Mutating a nanobody against a MazG nucleotide pyrophosphohydrolase

The target was the NTP pyrophosphohydrolase MazG putative catalytic core domain-containing protein: MENAEKMINDLRDLCYNEAFKKGWHTDHSGNLLDKNKGEMISLIHSEVSEALEGERKGLMDSHLPHRPMPEVEMADAIIRIMDYCGRWNYDIGGAIIEKLAYNAQRLDHTLEERMKQGGKKF

The starting nanobody, numbered sequentially along its chain, was: QVQLQESGGGLVQAGGSLRLSCAASGTIDSIFYMGWYRQAPGKEREFVATIFDDGTINYADSVKGRFTISRDNAKNTVYLQMNSLKPEDTAVYYCAVLLSGNRGGPYWGQGTQVTVSS

The two are predicted to dock like this:
């Protein structure tokens, strides 16, 4: 788990640093841009929406034509998520590992619920 | 918690040379990039040159071929060798340093004056 946490945070830093080198985080004077968080999140959302469209239409990516469009759009969403987390100091690797541990504990409750009802849920 | 000290500015004749230095001190784990910006009176601060930890170097078009940026990682120091200076290069030159993993943006120096007389 420590290795996965580090790898995810290393990816966060890679994505942020590459955006920074391209000038995406600074103005022409070198000041850190006060980017609108809602706009950044909306752009993440748009990549996920493009992945849905790619699945619905069975499309390949126009720039990486050997890959399915949903695969590339999901990668684009992750790149934007990692850049966002780098910009705003979020420990995305730690959060993912902690959430996975929490969800594993809830699995017993979920299985008990499914077995009692014979139902579907979730 | 990082202090930057620029030095090497001064008055020089057109066609002359100067070498700027900027030393970073304080709590420093590692430095992602170091760079130089400049501001002439009545103008916005503008990019001059940057050097990243992986050796990537960028120059503004106006200085390309005349200025050379370099860094000494052991001293946490960035240098700007300025050759073939023109009156248009007259400005206050600012050092910028971004630490690795920094989420708050670059640290800025107080600036050093470069004046190029015609």
């Amino acid at each position: 788990m420590e290795n996965a946490e580090k790898m995810i945070n290393d990816l966060r830093d890679l994505c942020y640093n590459e955006a920074f080198k391209k000038g995406w985080h600074t103005d022409h004077s070198g000041n850190l841009l006060d980017k609108n968080k809602g706009e950044m999140i909306s752009l993440i959302h748009s990549e996920v929406s493009e992945a849905l469209e790619g699945e619905r239409k069975g499309l390949m990516d126009s720039h990486l034509p050997h890959r399915p469009m949903p695969e590339v759009e999901m990668a684009d969403a992750i790149i934007r998520i990692m850049d966002y987390c780098g910009r705003w100091n979020y420990d995305i690797g730690g959060a993912i590992i902690e959430k996975l541990a929490y969800n594993a504990q809830r699995l017993d409750h979920t299985l008990e619920e499914r077995m009692k009802q014979g139902g579907k849920k979730f | 918690q990082v202090q930057l000290q620029e030095s090497g500015g001064g008055l020089v004749q057109a066609g002359g040379s100067l070498r700027l230095s900027c030393a970073a001190s304080g709590t420093i784990d590692s430095i992602f990039y170091m760079g130089w910006y400049r501001q002439a009176p009545g103008k916005e601060r503008e990019f001059v040159a940057t050097i990243f930890d992986d050796g990537t170097i960028n120059y503004a078009d106006s200085v390309k071929g005349r200025f050379t940026i370099s860094r000494d990682n052991a001293k946490n120091t960035v240098y700007l060798q300025m050759n073939s200076l023109k009156p248009e290069d007259t400005a206050v030159y600012y050092c910028a340093v971004l630490l690795s993993g920094n989420r708050g943006g670059p640290y800025w120096g107080q600036g050093t004056q470069v004046t190029v007389s015609s």

All structures and changes in binding described here were computed, and none was measured in the laboratory.

The first candidate combined F32Y and Y33R in CDR1 with L98F in CDR3, and was predicted to bind far more weakly than the starting design. Originally, all three binder residues lay against the target's F20, with F32 also reaching N17 and K21. The mutant could not be placed reliably on the target. Adding a hydroxyl, a charge and extra bulk around one aromatic ring may have spoiled a hydrophobic contact, and the starting design remained the incumbent.

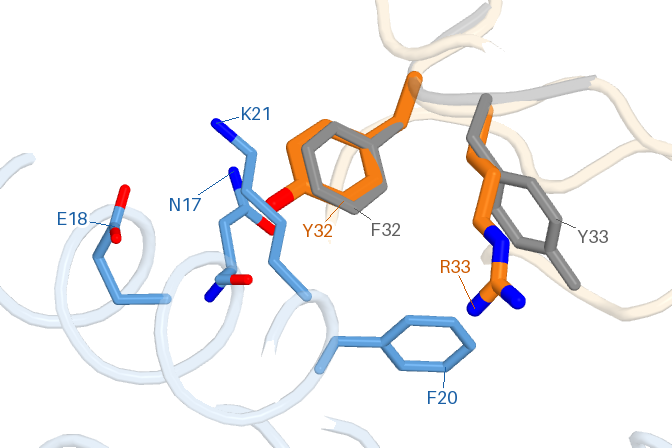
F32Y and Y33R overlaid on the earlier pose near target N17, E18, F20 and K21, with old side chains gray, new ones orange and target residues blue. In every panel, a dashed line is a polar contact in that particular model; only those that persist from model to model count as bonds in the text.

With D54W alone, in CDR2, the modelled interface deteriorated sharply. The binder's D54 had formed a salt bridge with the target's K21, and no dependable pose emerged with tryptophan in its place. Losing the charge, having to accommodate a large ring, or both could account for this.

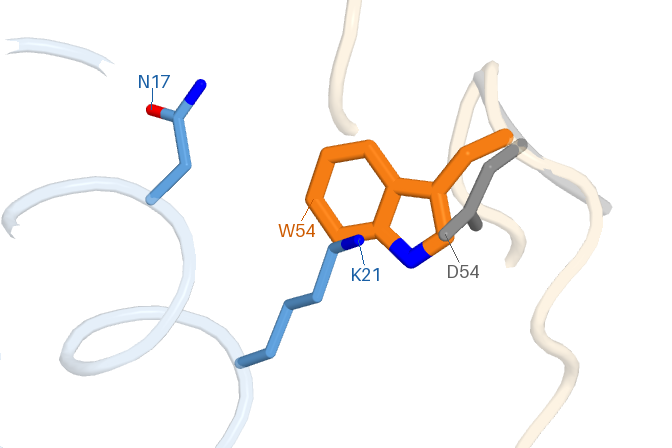
D54W overlaid on the earlier pose, beside target N17 and K21.

The next candidate carried F52M in CDR2 with N102Q and R103A in CDR3. By the model, it was much less likely to bind. The binder's F52 had rested against target K21, while N102 had no steady contact. Its R103 had formed a salt bridge with target D13 and touched G86 and N89, despite the nearby positive charge of R12. Alanine has neither the reach nor the charge for that role, which may partly explain why the pose became uncertain.

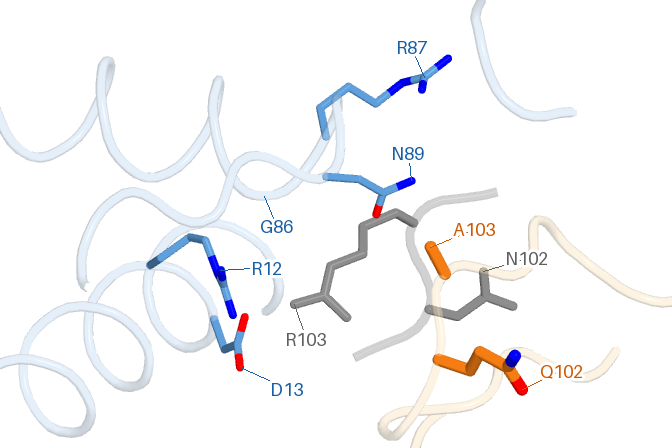
R103A and N102Q overlaid on the earlier pose, with target R12, D13, G86, R87 and N89.

Together, F52L, D54S and R103Y were predicted to weaken binding greatly. Neither serine nor tyrosine could preserve the salt bridges to the target's K21 and D13, and leucine removed the ring beside K21. No reliable complex was found, and the loss could not be assigned to any one mutation.

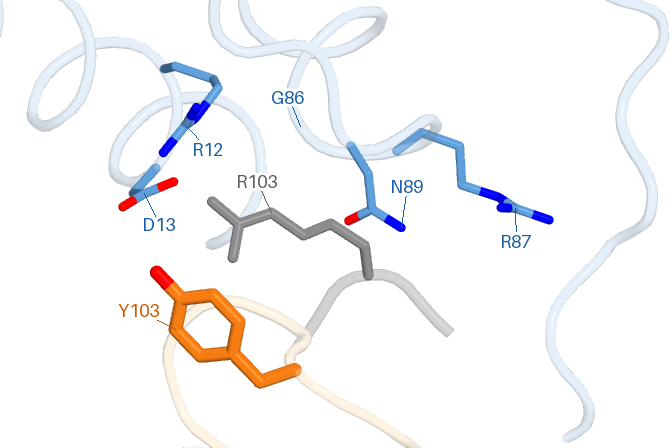
R103Y overlaid on the earlier pose, with target R12, D13, G86, R87 and N89.

The single CDR3 mutation G104S improved the modelled interface. Serine, like the glycine before it, only grazed the target's L32, and the binder's D54 now sat near the like-charged target E18, so the contacts did not explain the gain. Serine allows fewer backbone conformations than glycine and may have steadied the loop. This candidate became the incumbent.

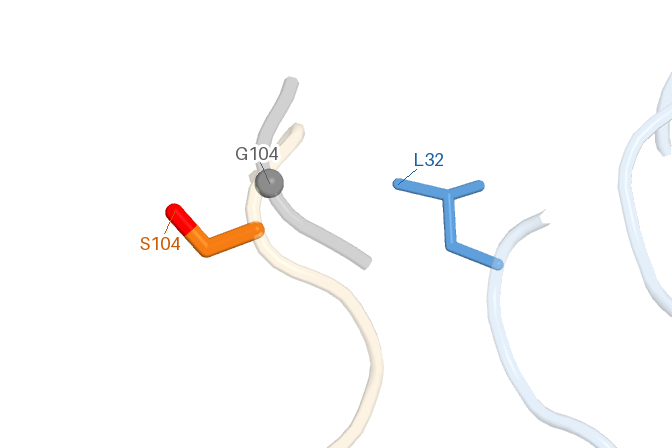
G104S beside target L32.

A candidate with F32P, Y33L and G105A was predicted to bind far more weakly than the new incumbent. The CDR1 mutations removed both of that loop's aromatic rings from the target's F20, and proline also restricts the backbone. The binder's G105, in CDR3, had only brushed target L32. With no trustworthy pose to inspect, disruption of CDR1 was a plausible but unproven cause.

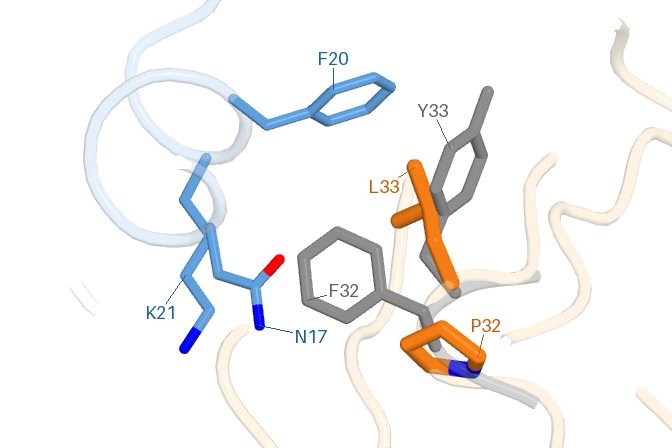
F32P and Y33L overlaid on the earlier pose, with target N17, F20 and K21.

F52Y and N58K in CDR2, together with P106S in CDR3, were predicted to strengthen binding. In the incumbent, the binder's F52 touched both F20 and K21 of the target, whereas tyrosine kept only the K21 contact. N58 had hardly reached target K21, but the longer lysine donated a hydrogen bond to its backbone. P106S gave up a marginal contact with target G30. The new hydrogen bond may have helped, although its effect was not isolated, and all three mutations passed into the new incumbent.

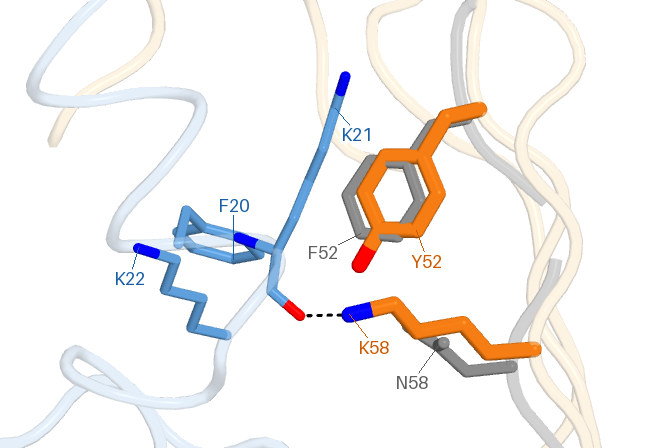
F52Y and N58K with target F20, K21 and K22.

The combination of I28T, L98Y and S104E left the modelled interface about as good as before. Tyrosine at binder position 98 kept leucine's contact with the target's F20 and added a hydrogen bond to Y16. Position 28, in CDR1, had no steady contact with either side chain, and position 104 still only skimmed target L32. The binder's R103 gained contact with target R87 and was no longer close to R12. These favorable-looking changes brought no net predicted gain, and the incumbent was kept.

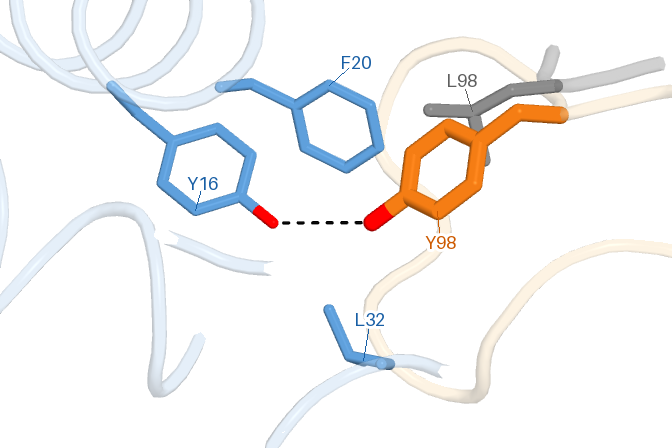
L98Y with target Y16, F20 and L32.

D53S, in CDR2, made binding less likely by the model. Neither aspartate nor serine had a steady contact with the target, and the only new contact was between the binder's R103 and target R87. The cause was therefore unclear, though the aspartate might have helped shape the loop that presents Y52 and D54.

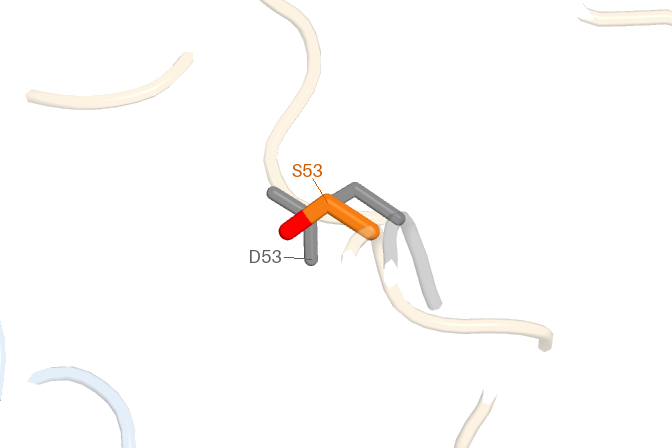
D53S, with no target residue close enough to be drawn.

When Y33I, T56Y and K58E were introduced, the modelled interface deteriorated severely and no convincing pose remained. The binder's Y33 had lain against target F20, and T56 in CDR2 had lightly touched K21. Glutamate at position 58 could not donate lysine's hydrogen bond to the backbone of target K21. That loss could have contributed, as could crowding by the new tyrosine or the branched isoleucine.

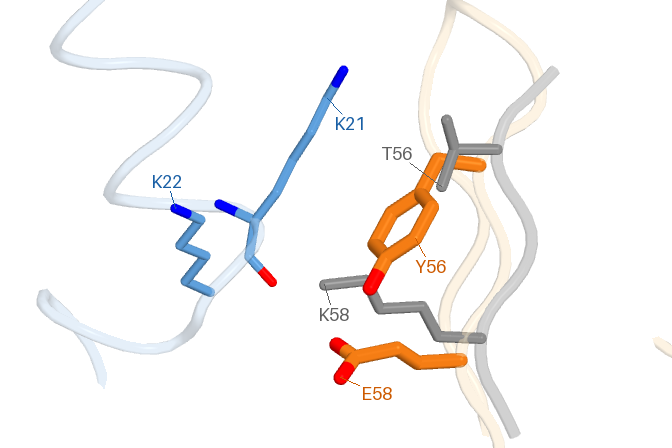
K58E and T56Y with target K21 and K22.

Another candidate, bearing Y33F, Y52N and R103V, was far less likely to bind according to the model, which could not settle on a pose. Y33F kept a ring for the target's F20, but Y52N removed the one beside K21. In the incumbent, the binder's R103 paired with target D13, lay against Y16 and G86, and hydrogen-bonded to the G86 backbone. A short, nonpolar valine could supply neither of those polar interactions.

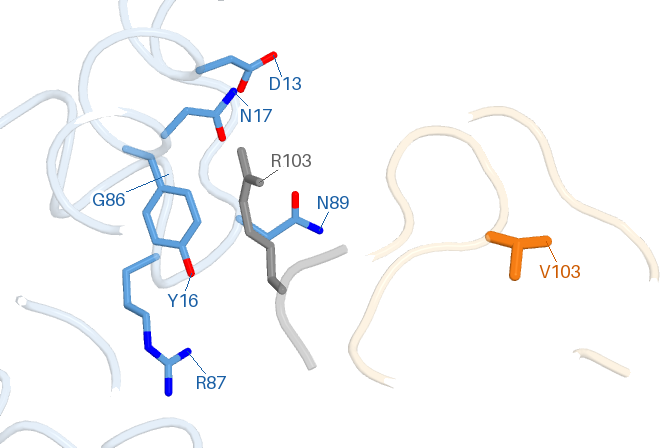
R103V overlaid on the earlier pose, with target D13, Y16, N17, G86, R87 and N89.

Y52E, D54Q and R103N together were also predicted to bind much more weakly, again without a reliable placement. Glutamine at binder position 54 removed a potential repulsion from target E18, but also the charge that paired with K21. Asparagine at 103 likewise could not form a salt bridge with target D13. Polarity alone seemed a poor substitute for these charges, although the ring at 52 was lost too.

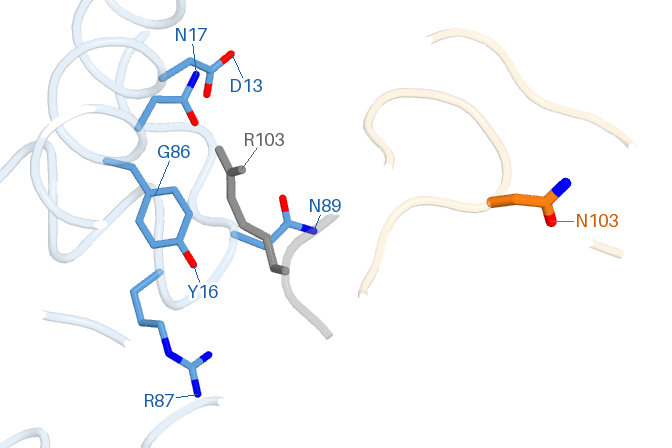
R103N overlaid on the earlier pose, with target D13, Y16, N17, G86, R87 and N89.

The CDR2 mutations Y52M, D54E and K58R were predicted to weaken binding markedly. All three original residues had engaged the target's K21, through ring contact, a salt bridge and a hydrogen bond to its backbone, respectively. The replacements preserved the charges, yet the complex became uncertain. This suggested that side-chain shape and length also mattered around K21.

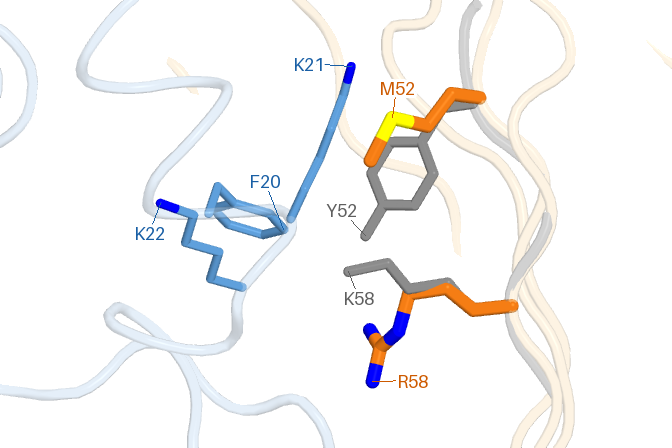
K58R and Y52M overlaid on the earlier pose, with target F20, K21 and K22.

With D54E, L98M and R103T, the candidate was predicted to bind more weakly than the incumbent. The binder's E54 kept the salt bridge to target K21 and stayed near E18, so glutamate could fill this role. M98 retained the contact with target F20 and added Y16. T103 touched target R87 and N89, but lacked arginine's salt bridge to D13 and its contacts with Y16 and G86. Those losses offered the most visible explanation.

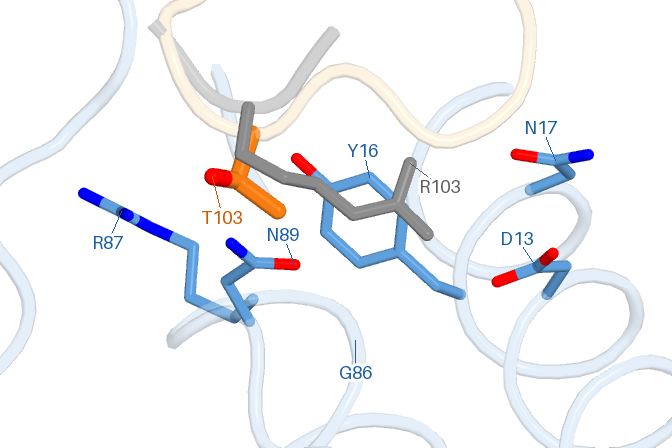
R103T with target D13, Y16, N17, G86, R87 and N89.

A large deterioration in the modelled interface followed Y33D, D54E and G105S, leaving no credible pose. The binder's G105 had been at the fringe of target L32, and glutamate at 54 had maintained the K21 salt bridge in the preceding candidate. Suspicion therefore fell mainly on Y33D, which exchanged a ring against the target's hydrophobic F20 for a short, charged side chain, though the other mutations could have contributed.

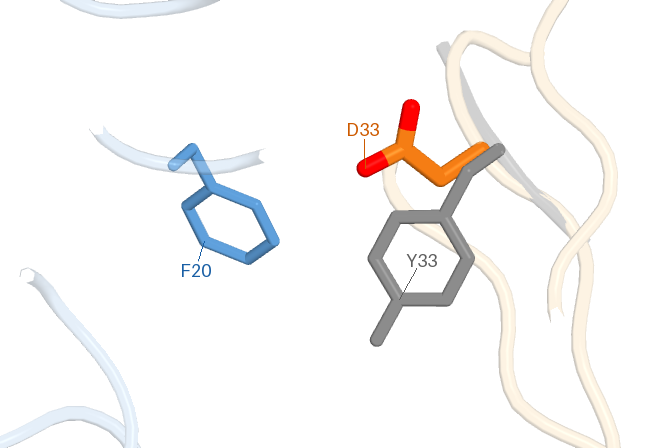
Y33D overlaid on the earlier pose, beside target F20.

Y33M, L98Y and S104E gave a candidate predicted to bind more tightly, and it became the incumbent. The binder's Y98 again touched target F20 and hydrogen-bonded to Y16, E104 grazed L32, and R103 was clear of R12. M33 made only slight contact with target F20, but the binder's Y52 regained that ring and T56 settled against K21. L98Y and S104E had made no net difference when accompanied by I28T. Either the flexible methionine helped, perhaps by making room around target F20, or I28T had masked a benefit.

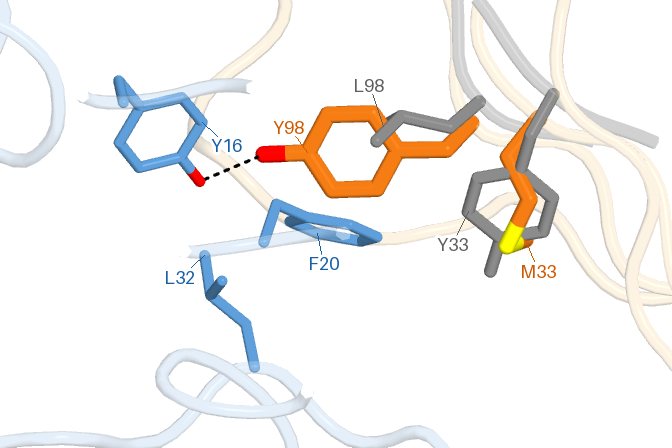
L98Y and Y33M with target Y16, F20 and L32.

T56E, Y98R and R103G left the binder less likely to bind, by the model. Its E56 gained a salt bridge with target K21, while R98 still lay against F20 but lost the hydrogen bond to Y16. G103 hydrogen-bonded through its backbone to target R87 and N89, but arginine's D13 salt bridge and other side-chain contacts were gone. The binder's Y52 also lost target F20, and D54 was no longer near E18. The new salt bridge apparently did not offset the losses, and the incumbent stood.

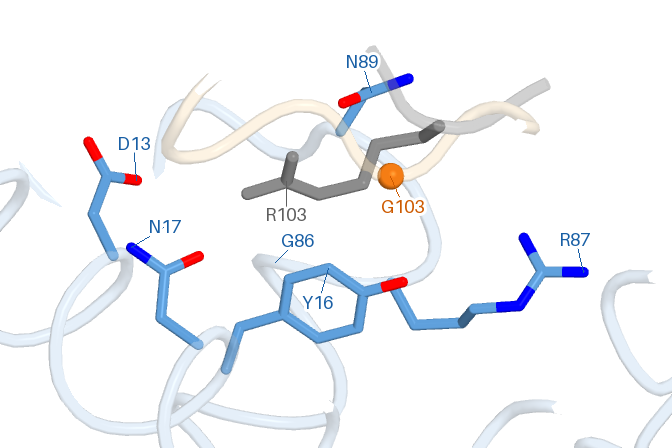
R103G with target D13, Y16, N17, G86, R87 and N89.

The best design overall thus carried Y33M, F52Y, N58K, L98Y, G104E (by way of serine) and P106S. It had a confidently modelled interface and was predicted to bind far more tightly than the start. Its sequence was: QVQLQESGGGLVQAGGSLRLSCAASGTIDSIFMMGWYRQAPGKEREFVATIYDDGTIKYADSVKGRFTISRDNAKNTVYLQMNSLKPEDTAVYYCAVYLSGNREGSYWGQGTQVTVSS

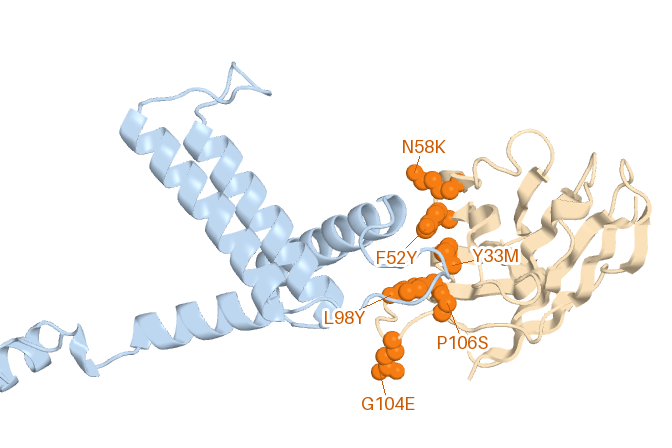
The final complex, with the target pale blue, the binder pale orange and side chains that differ from the start as orange spheres.

The predictions favored a binder that surrounded the target's helical F20 and K21, with aromatic residues at 32 and 52 and a tyrosine at 98 that also hydrogen-bonded to target Y16. Methionine sufficed at 33. Target K21 was best served by an acidic residue at binder position 54, despite nearby E18, with T56 alongside. The hydrogen bond from the binder's K58 was not among the final contacts, so its value remained uncertain.

The predictions also favored a long, positive arginine at binder position 103, pairing with target D13 and reaching Y16, G86, R87 and N89. Every candidate that replaced it fared worse, though always with other mutations present. Serine was preferred to glycine at 104, and glutamate was tolerated there. The framework residues Y37, R45, F47 and W108, never mutated, held the target's loop from H28 to N31 through close contact and hydrogen bonds. The clearest changes to avoid were tryptophan at 54 and serine at 53, each unfavorable on its own. Less certainly, the predictions argued against a charge at 33, or against removing the ring at 32 or 52.